# Mutations in a minibinder against a PaaI family thioesterase

An arginine projects from a loop at the edge of the binding site on the target, a bacterial PaaI family thioesterase, beside β-strands bearing both hydrophobic and polar side chains. The binder is a helical minibinder of 64 residues. All structures and changes in binding described here come from computation, not from measurement.

Target sequence: MSDKRTGPFWDMIEGRIPAPAAAQLLGWKLLDVDPEAGKIRVQFGGTEQFLNPAGTIQGGLLSAMLDDTMGPAAVAFLGGSRLVQTLELKVNFIRPGKVGLIFGEGRVLHHGRNIMFLEGTLKNPDAEIIATGTATARILPVA

Starting binder sequence: MTLLERARARATDDQWAVIRELADVIEELEREVDEDEELDDEEKQAEREYLAQDLLDAIEFALR

Predicted starting complex, target first:
């Protein structure tokens, strides 16, 4: 049987290694991935520890959720073993994030040899957009 | 006029900051190619051409 899904990303998804600490903090879970299309769906847990004084999730934490949506899309697109390094992350905040589930949708827009261009969206359980983002990432060499 | 000089003339300050940062990353990769003792001259030239295309792509996305 051909094992086309090897490497740290797939090891994490299949429970062979733990998720990174930042992903655990955010409550990251994979919902769906299409590596060939460069698309991913994930979920996060918004907790009361993330709230700003207005009682909504701090924008920096929403930005971290977007980065943890787009980065895994890139890693999966590359086969699951090549890392990427975020170089630029631009976020638009559209609606307040609330305590509870937050869903991320990410995709690879374009890639060159060394640079990837990514987009992502965060949505609430009613499928309303909370935030959108774009990112540029460096594709790291195979070790 | 270089590609980066033309990009500077057309970019807003915010767009230029992104372009300058990505160009710096590409310049470092070019130095790594130049110093890679496992690449021959044809391989180095091919890698430089990929990096030039990466720069064009970076400028295109930053100006969108």
């Amino acid at each position: 049987m051909s094992d086309k899904r090897t490497g740290p990303f797939w090891d994490m998804i299949e429970g062979r290694i733990p998720a990174p600490a930042a992903a655990q903090l955010l409550g990251w879970k994979l919902l769906d991935v299409d590596p060939e299309a460069g698309k991913i769906r994930v979920q996060f847990g918004g907790t009361e520890q993330f709230l700003n004084p207005a009682g909504t999730i701090q924008g920096g934490l929403l930005s971290a959720m977007l980065d943890d949506t787009m980065g895994p899309a890139a890693v999966a697109f590359l086969g699951g073993s090549r890392l990427v390094q975020t170089l630029e992350l631009k976020v638009n905040f559209i609606r307040p994030g609330k305590v509870g589930l937050i869903f991320g949708e990410g995709r690879v827009l374009h890639h060159g040899r060394n640079i990837m261009f990514l987009e992502g969206t965060l949505k609430n359980p009613d499928a309303e957009i909370i935030a959108t983002g774009t990112a540029t990432a460096r594709i790291l060499p195979v070790a | 006029m270089t590609l980066l000089e033309r990009a500077r003339a057309r970019a807003t300050d915010d767009q230029w900051a992104v372009i300058r940062e990505l160009a710096d990353v590409i310049e470092e990769l070019e130095r790594e190619v130049d110093e890679d003792e496992e690449l021959d001259d044809e391989e180095k030239q091919a890698e430089r051409e990929y990096l030039a295309q990466d720069l064009l792509d970076a400028i295109e996305f930053a100006l969108r």

The binder's second helix lies against target Leu87, Glu88, Asn114 and Thr136, and its third against His110, Arg113, Asn114, Ile115 and Phe117. Each design is made from and compared with the reference, the best design so far.

## Proline in place of Ala58

Binder Ala58, in the third helix, rests on target Phe117. With proline here, the binder is predicted to grip the target worse, and the starting design remains the reference. No reliable binding mode emerges, probably because proline lacks the amide hydrogen that a regular helix needs.

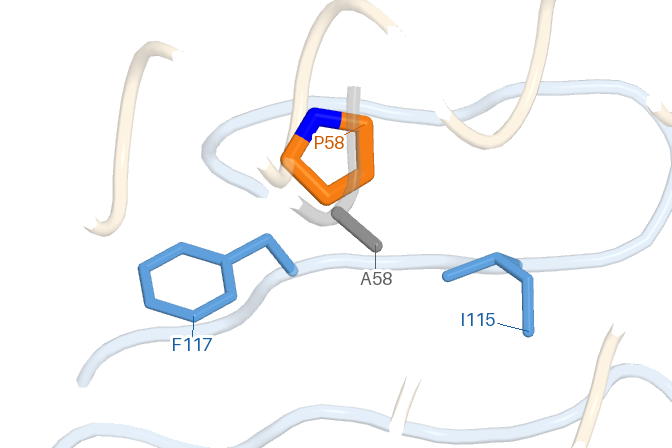
Proline (orange) in place of binder Ala58 (gray), with target Ile115 and Phe117 (blue). Only one of the repeated predictions is pictured each time, with dashes for its possible hydrogen bonds; the discussion ignores those that don't recur across predictions.

## Isoleucine in place of Leu29

Binder Leu29, in the second helix, touches target Asn114. Isoleucine is predicted to be favorable for binding, and this design becomes the reference. Ile29 keeps that contact and also meets target Arg138, suggesting that its branching fits better between the two side chains.

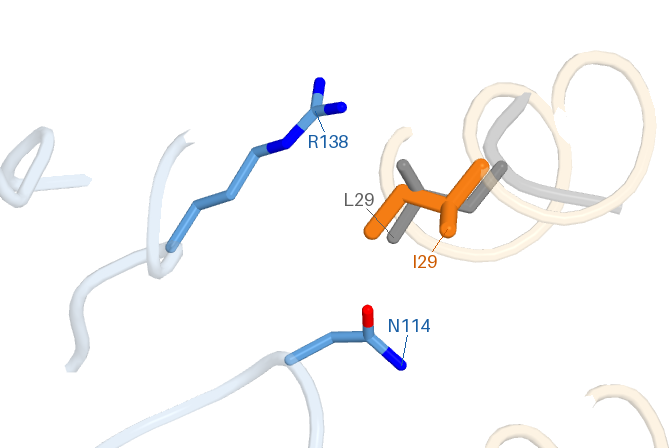
Isoleucine in place of binder Leu29, with target Asn114 and Arg138.

## Arginine in place of both Val25 and Tyr50

Binder Val25, in the second helix, contacts target Leu87, while Tyr50, in the third, lies against target Arg113. With both arginines, computed binding is far down on the reference, and the complex is uncertain. Burying charge at Leu87 or repelling Arg113 could be responsible, but the effects cannot be separated.

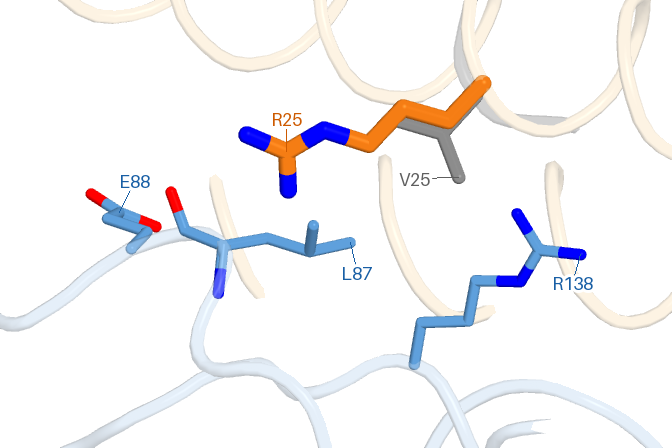
Arginine in place of binder Val25, overlaid on the earlier design's pose, with target Leu87, Glu88 and Arg138.

## Glutamine in place of Glu47 and glutamate in place of Tyr50

Both binder residues engage target Arg113, Glu47 through a salt bridge and Tyr50 through packing. The prediction places this design below the reference, with no well-defined placement on the target. A carboxylate at position 50 apparently cannot make up for the combined loss of the original charge and the ring.

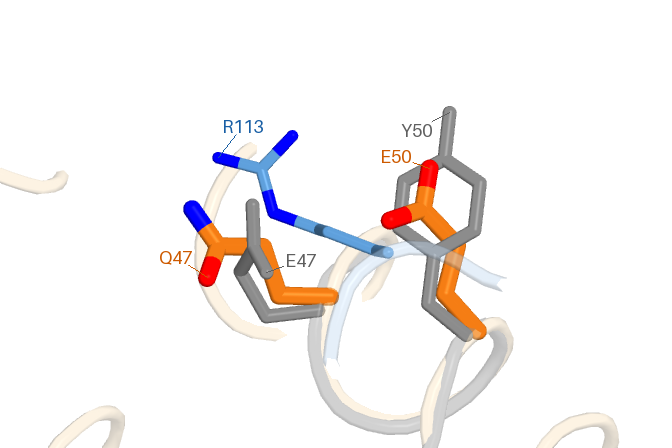
Glutamine in place of binder Glu47 and glutamate in place of Tyr50, with target Arg113.

## Aspartate in place of Glu47 and phenylalanine in place of Leu51

In the binder's third helix, Glu47 pairs with target Arg113, and Leu51 only grazes target Asn114. One would expect this design to bind far more weakly than the reference. Its contacts cannot be assigned reliably. Aspartate may be too short for the salt bridge, phenylalanine too bulky, or both.

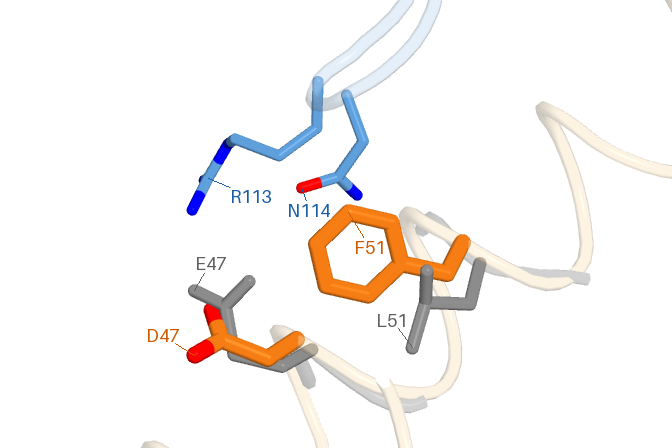
Aspartate in place of binder Glu47 and phenylalanine in place of Leu51, overlaid on the earlier design's pose, with target Arg113 and Asn114.

## Proline in place of Ile29 and methionine in place of Asp57

Binder Ile29 touches target Asn114 and Arg138. Asp57, in the third helix, hydrogen-bonds to target His110 and lies against it and Phe117. With these mutations, the modelled grip is far worse, and no convincing complex forms. Helix distortion and a lost hydrogen bond are both plausible causes.

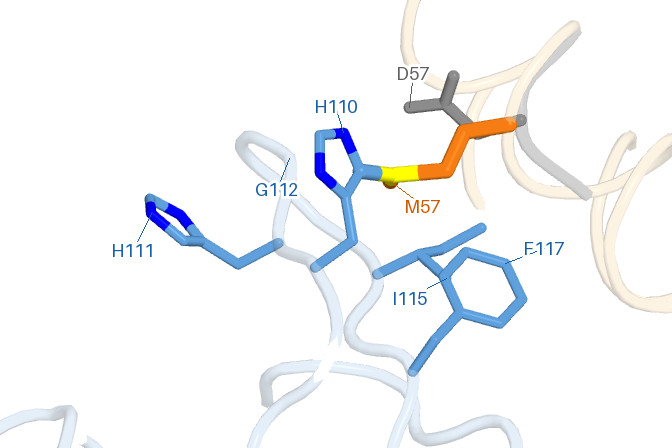
Methionine in place of binder Asp57, with target His110, Ile115, Phe117 and neighboring residues.

## Proline in place of Asp57

This mutation alters only the binder aspartate that meets target His110 and Phe117. It is predicted to be strongly unfavorable for binding, leaving the binder's position unresolved. Proline removes the carboxylate and probably also bends the helix where it crosses the target.

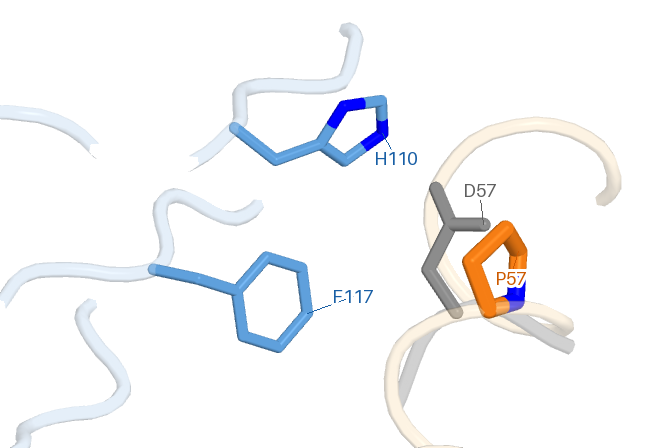
Proline in place of binder Asp57, overlaid on the earlier design's pose, with target His110 and Phe117.

## Lysine in place of Asp57

Lysine reverses the charge of the binder residue bonded to target His110. Predicted binding is down relative to the reference. Lys57 still touches His110 and Phe117, but the hydrogen bond disappears, as does binder Phe61's contact with His110. These losses seem to outweigh new packing of binder Val25 and Ala58 against target Arg138 and Phe117, respectively, and a hydrogen bond from binder Arg64 to target Thr134.

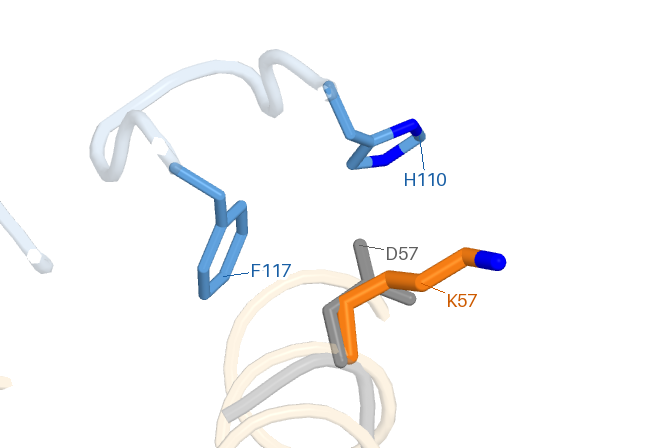
Lysine in place of binder Asp57, with target His110 and Phe117.

## Methionine in place of Asp57 and leucine in place of Phe61

Binder Asp57 bonds to target His110, and Phe61, one turn along, covers target Leu109, His110 and Phe117. The calculation puts this design far below the reference and yields no trustworthy interface. Losing the hydrogen bond, the aromatic surface or both may account for this.

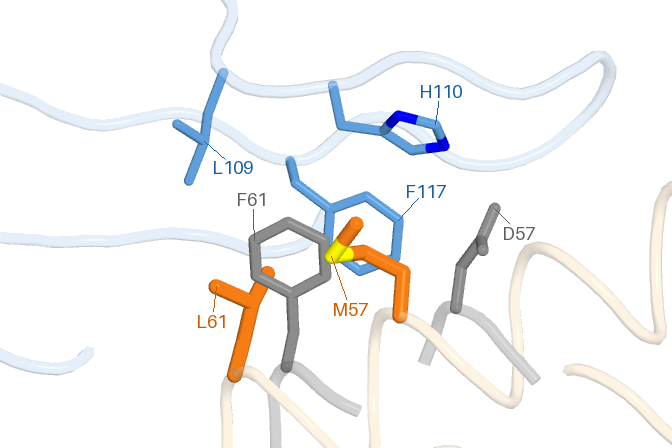
Methionine in place of binder Asp57 and leucine in place of Phe61, with target Leu109, His110 and Phe117.

## Phenylalanine in place of Leu22

Binder Leu22, in the second helix, sits against target Leu87 and Thr136. The phenylalanine design is expected to bind about as tightly as the reference and is not kept. The ring retains both contacts and reaches target Glu88. Binder Glu28 pairs with target Arg138 and binder Ala58 meets target Phe117, while binder Phe61 leaves target His110. Extra bulk appears tolerated but unrewarded.

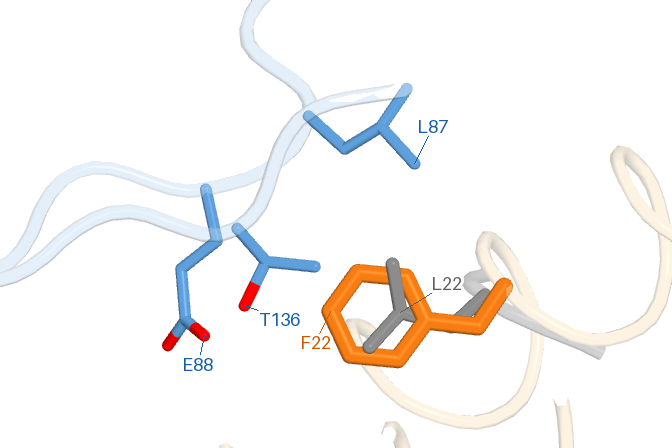
Phenylalanine in place of binder Leu22, with target Leu87, Glu88 and Thr136.

## Histidine in place of Leu22

The same binder leucine, against target Leu87 and Thr136, now gives way to a polar ring. With histidine, the binder is predicted to grip better, and this design becomes the reference. His22 preserves the packing and hydrogen-bonds to Thr136. Binder Glu21 gains contact with target Leu87, and binder Val25 and Glu28 with target Arg138, while binder Phe61 leaves target His110. Since phenylalanine also brings the Glu28 salt bridge, the hydrogen bond is a likelier source of the gain.

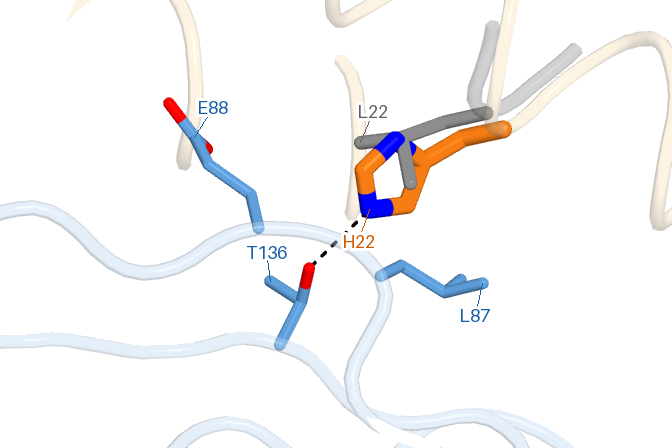
Histidine in place of binder Leu22, with target Leu87, Glu88 and Thr136.

## Phenylalanine in place of Leu51

Binder Leu51 makes only glancing contact with target Asn114. Phenylalanine alone is computed to be highly unfavorable for binding, with no dependable bound arrangement. So marginal a contact does not explain this, although the ring might crowd the target loop or the binder's own helices. This mutation could also account for the earlier loss alongside Asp47.

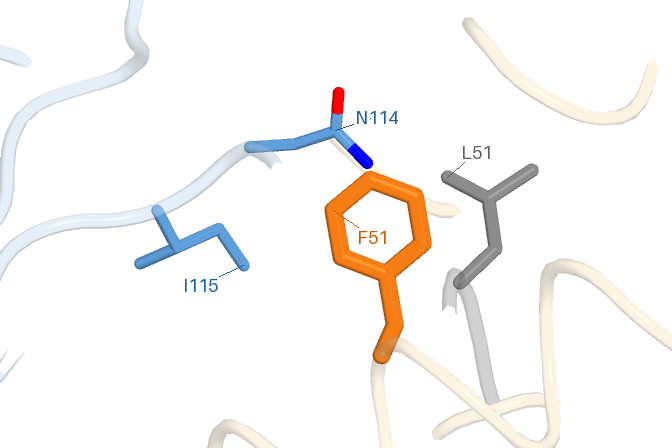
Phenylalanine in place of binder Leu51, with target Asn114 and Ile115.

## Lysine in place of Arg6

Binder Arg6, in the first helix, has no persistent contact with the target. With lysine, predicted binding is flat, and the reference stands. Lys6 likewise finds no lasting partner, consistent with a conservative mutation outside the interface.

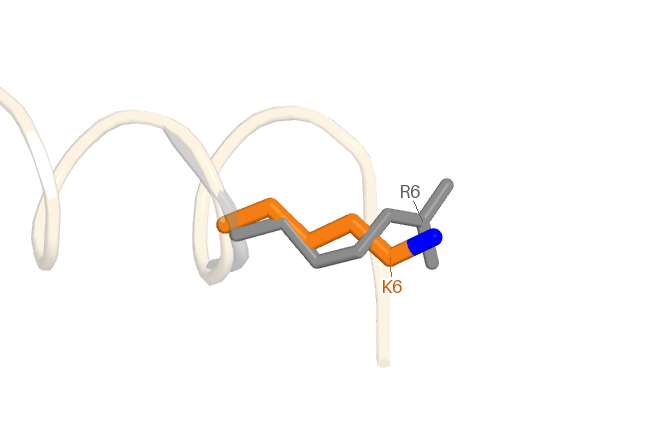
Lysine in place of binder Arg6, with no target residue close enough to draw.

## Serine in place of Val18 and phenylalanine in place of Glu21

In the binder's second helix, Val18 touches target Glu88, and Glu21 touches target Leu87. The prediction places this design far above the reference, which it replaces. Ser18 hydrogen-bonds to Glu88, and Phe21 lies on Leu87. Binder His22 shifts from Leu87 to Glu88, and binder Val25 and Glu28 release target Arg138. Each new side chain plausibly suits its partner better, hydroxyl with carboxylate and ring with leucine, but neither can be credited alone.

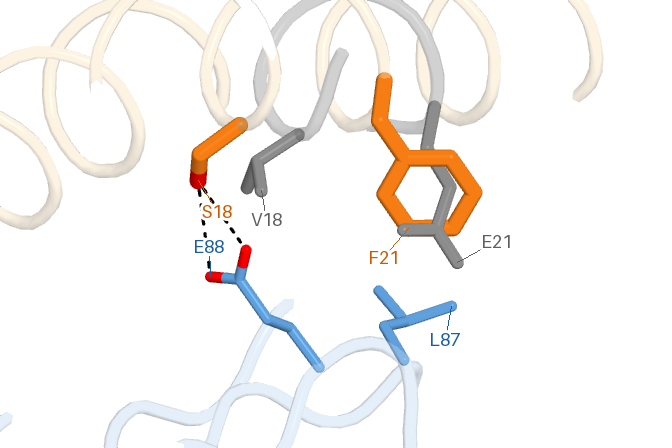
Serine in place of binder Val18 and phenylalanine in place of Glu21, with target Leu87 and Glu88.

## Arginine in place of Asp54

Binder Asp54, in the third helix, hydrogen-bonds to the backbone of target Arg113 and Asn114 and to the Asn114 side chain, and also touches Ile115. One would expect the arginine design to bind far more weakly than the reference. No credible complex emerges. A short carboxylate can accept bonds from the loop's amides, which a long, positive side chain presumably cannot replace.

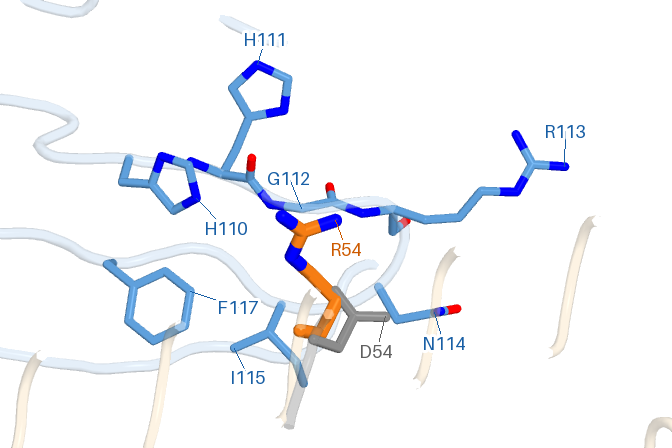
Arginine in place of binder Asp54, overlaid on the earlier design's pose, with target Arg113, Asn114, Ile115 and neighboring residues.

## Serine in place of Glu47

Binder Glu47 forms a salt bridge with target Arg113. With serine, the binder's predicted grip is worse than that of the reference. Ser47 makes no sustained target contact, which suggests that the charge pair contributes.

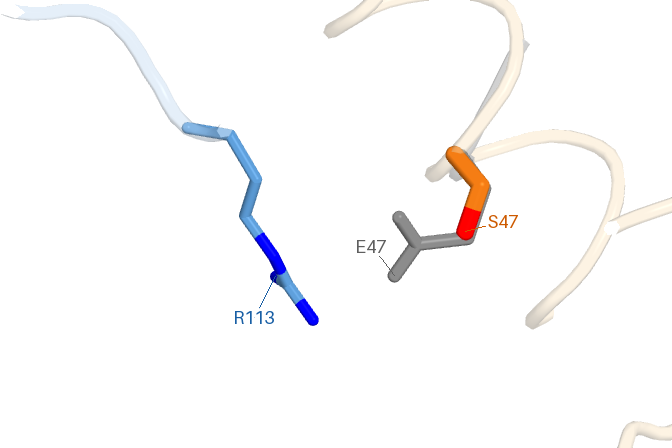
Serine in place of binder Glu47, with target Arg113.

## Aspartate in place of Glu42

Binder Glu42, early in the third helix, has no consistent target partner. Aspartate is predicted to be neutral for binding and is not carried forward. It also stays clear of the target, so shortening this side chain probably matters little.

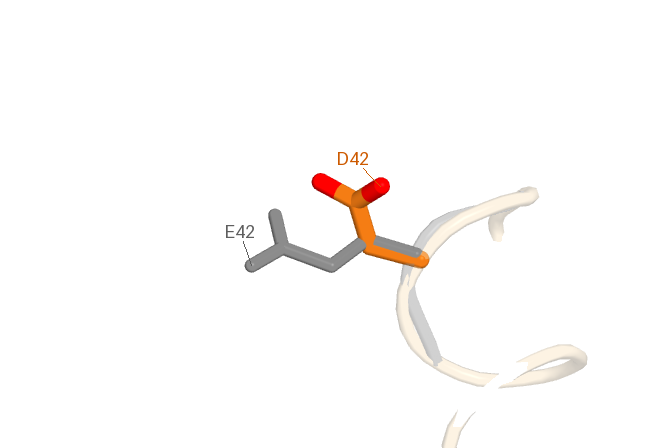
Aspartate in place of binder Glu42, with no target residue close enough to draw.

## The final design

The best design carries serine in place of Val18, phenylalanine in place of Glu21, histidine in place of Leu22 and isoleucine in place of Leu29. It is predicted to bind far better than the starting design. Its interface is modelled with confidence and includes a salt bridge between binder Glu32 and target Arg138.

Final binder sequence: MTLLERARARATDDQWASIRFHADVIEEIEREVDEDEELDDEEKQAEREYLAQDLLDAIEFALR

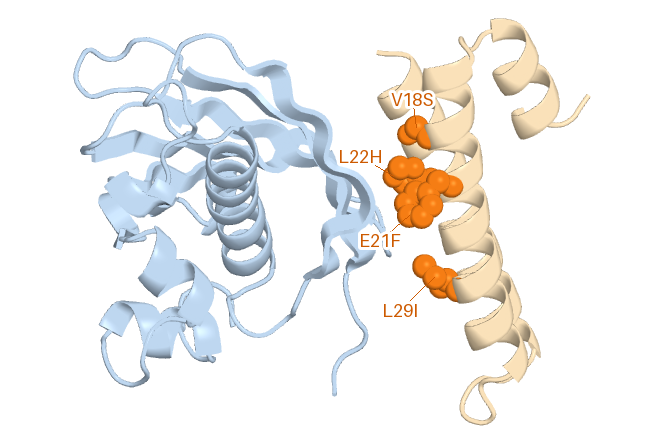
The final complex, with the target pale blue, the binder pale orange and side chains that differ from the start as orange spheres.

## What this target wants from a binder

Along the binder's second helix, the predictions favor matching the target's mixed chemistry. This means a small hydroxyl at position 18 for target Glu88 together with an aromatic ring at 21 for Leu87, a hydrogen-bonding ring at 22 for Thr136, and isoleucine at 29 against Asn114 and Arg138.

Along the third helix, they favor keeping the acidic residues: Glu47 for target Arg113, Asp54 for the loop backbone and Asp57 for target His110. Binder Ala58 and Phe61 cover target Phe117. Binder Val25, Tyr50 and Phe61 all supply packing, although each is mutated only alongside another residue, so their individual importance is uncertain.

The predictions disfavor proline within the contacting helices, positive charge at binder positions 54 and 57, removal of the charge at 47, and phenylalanine at 51, where even a residue with little target contact needs care.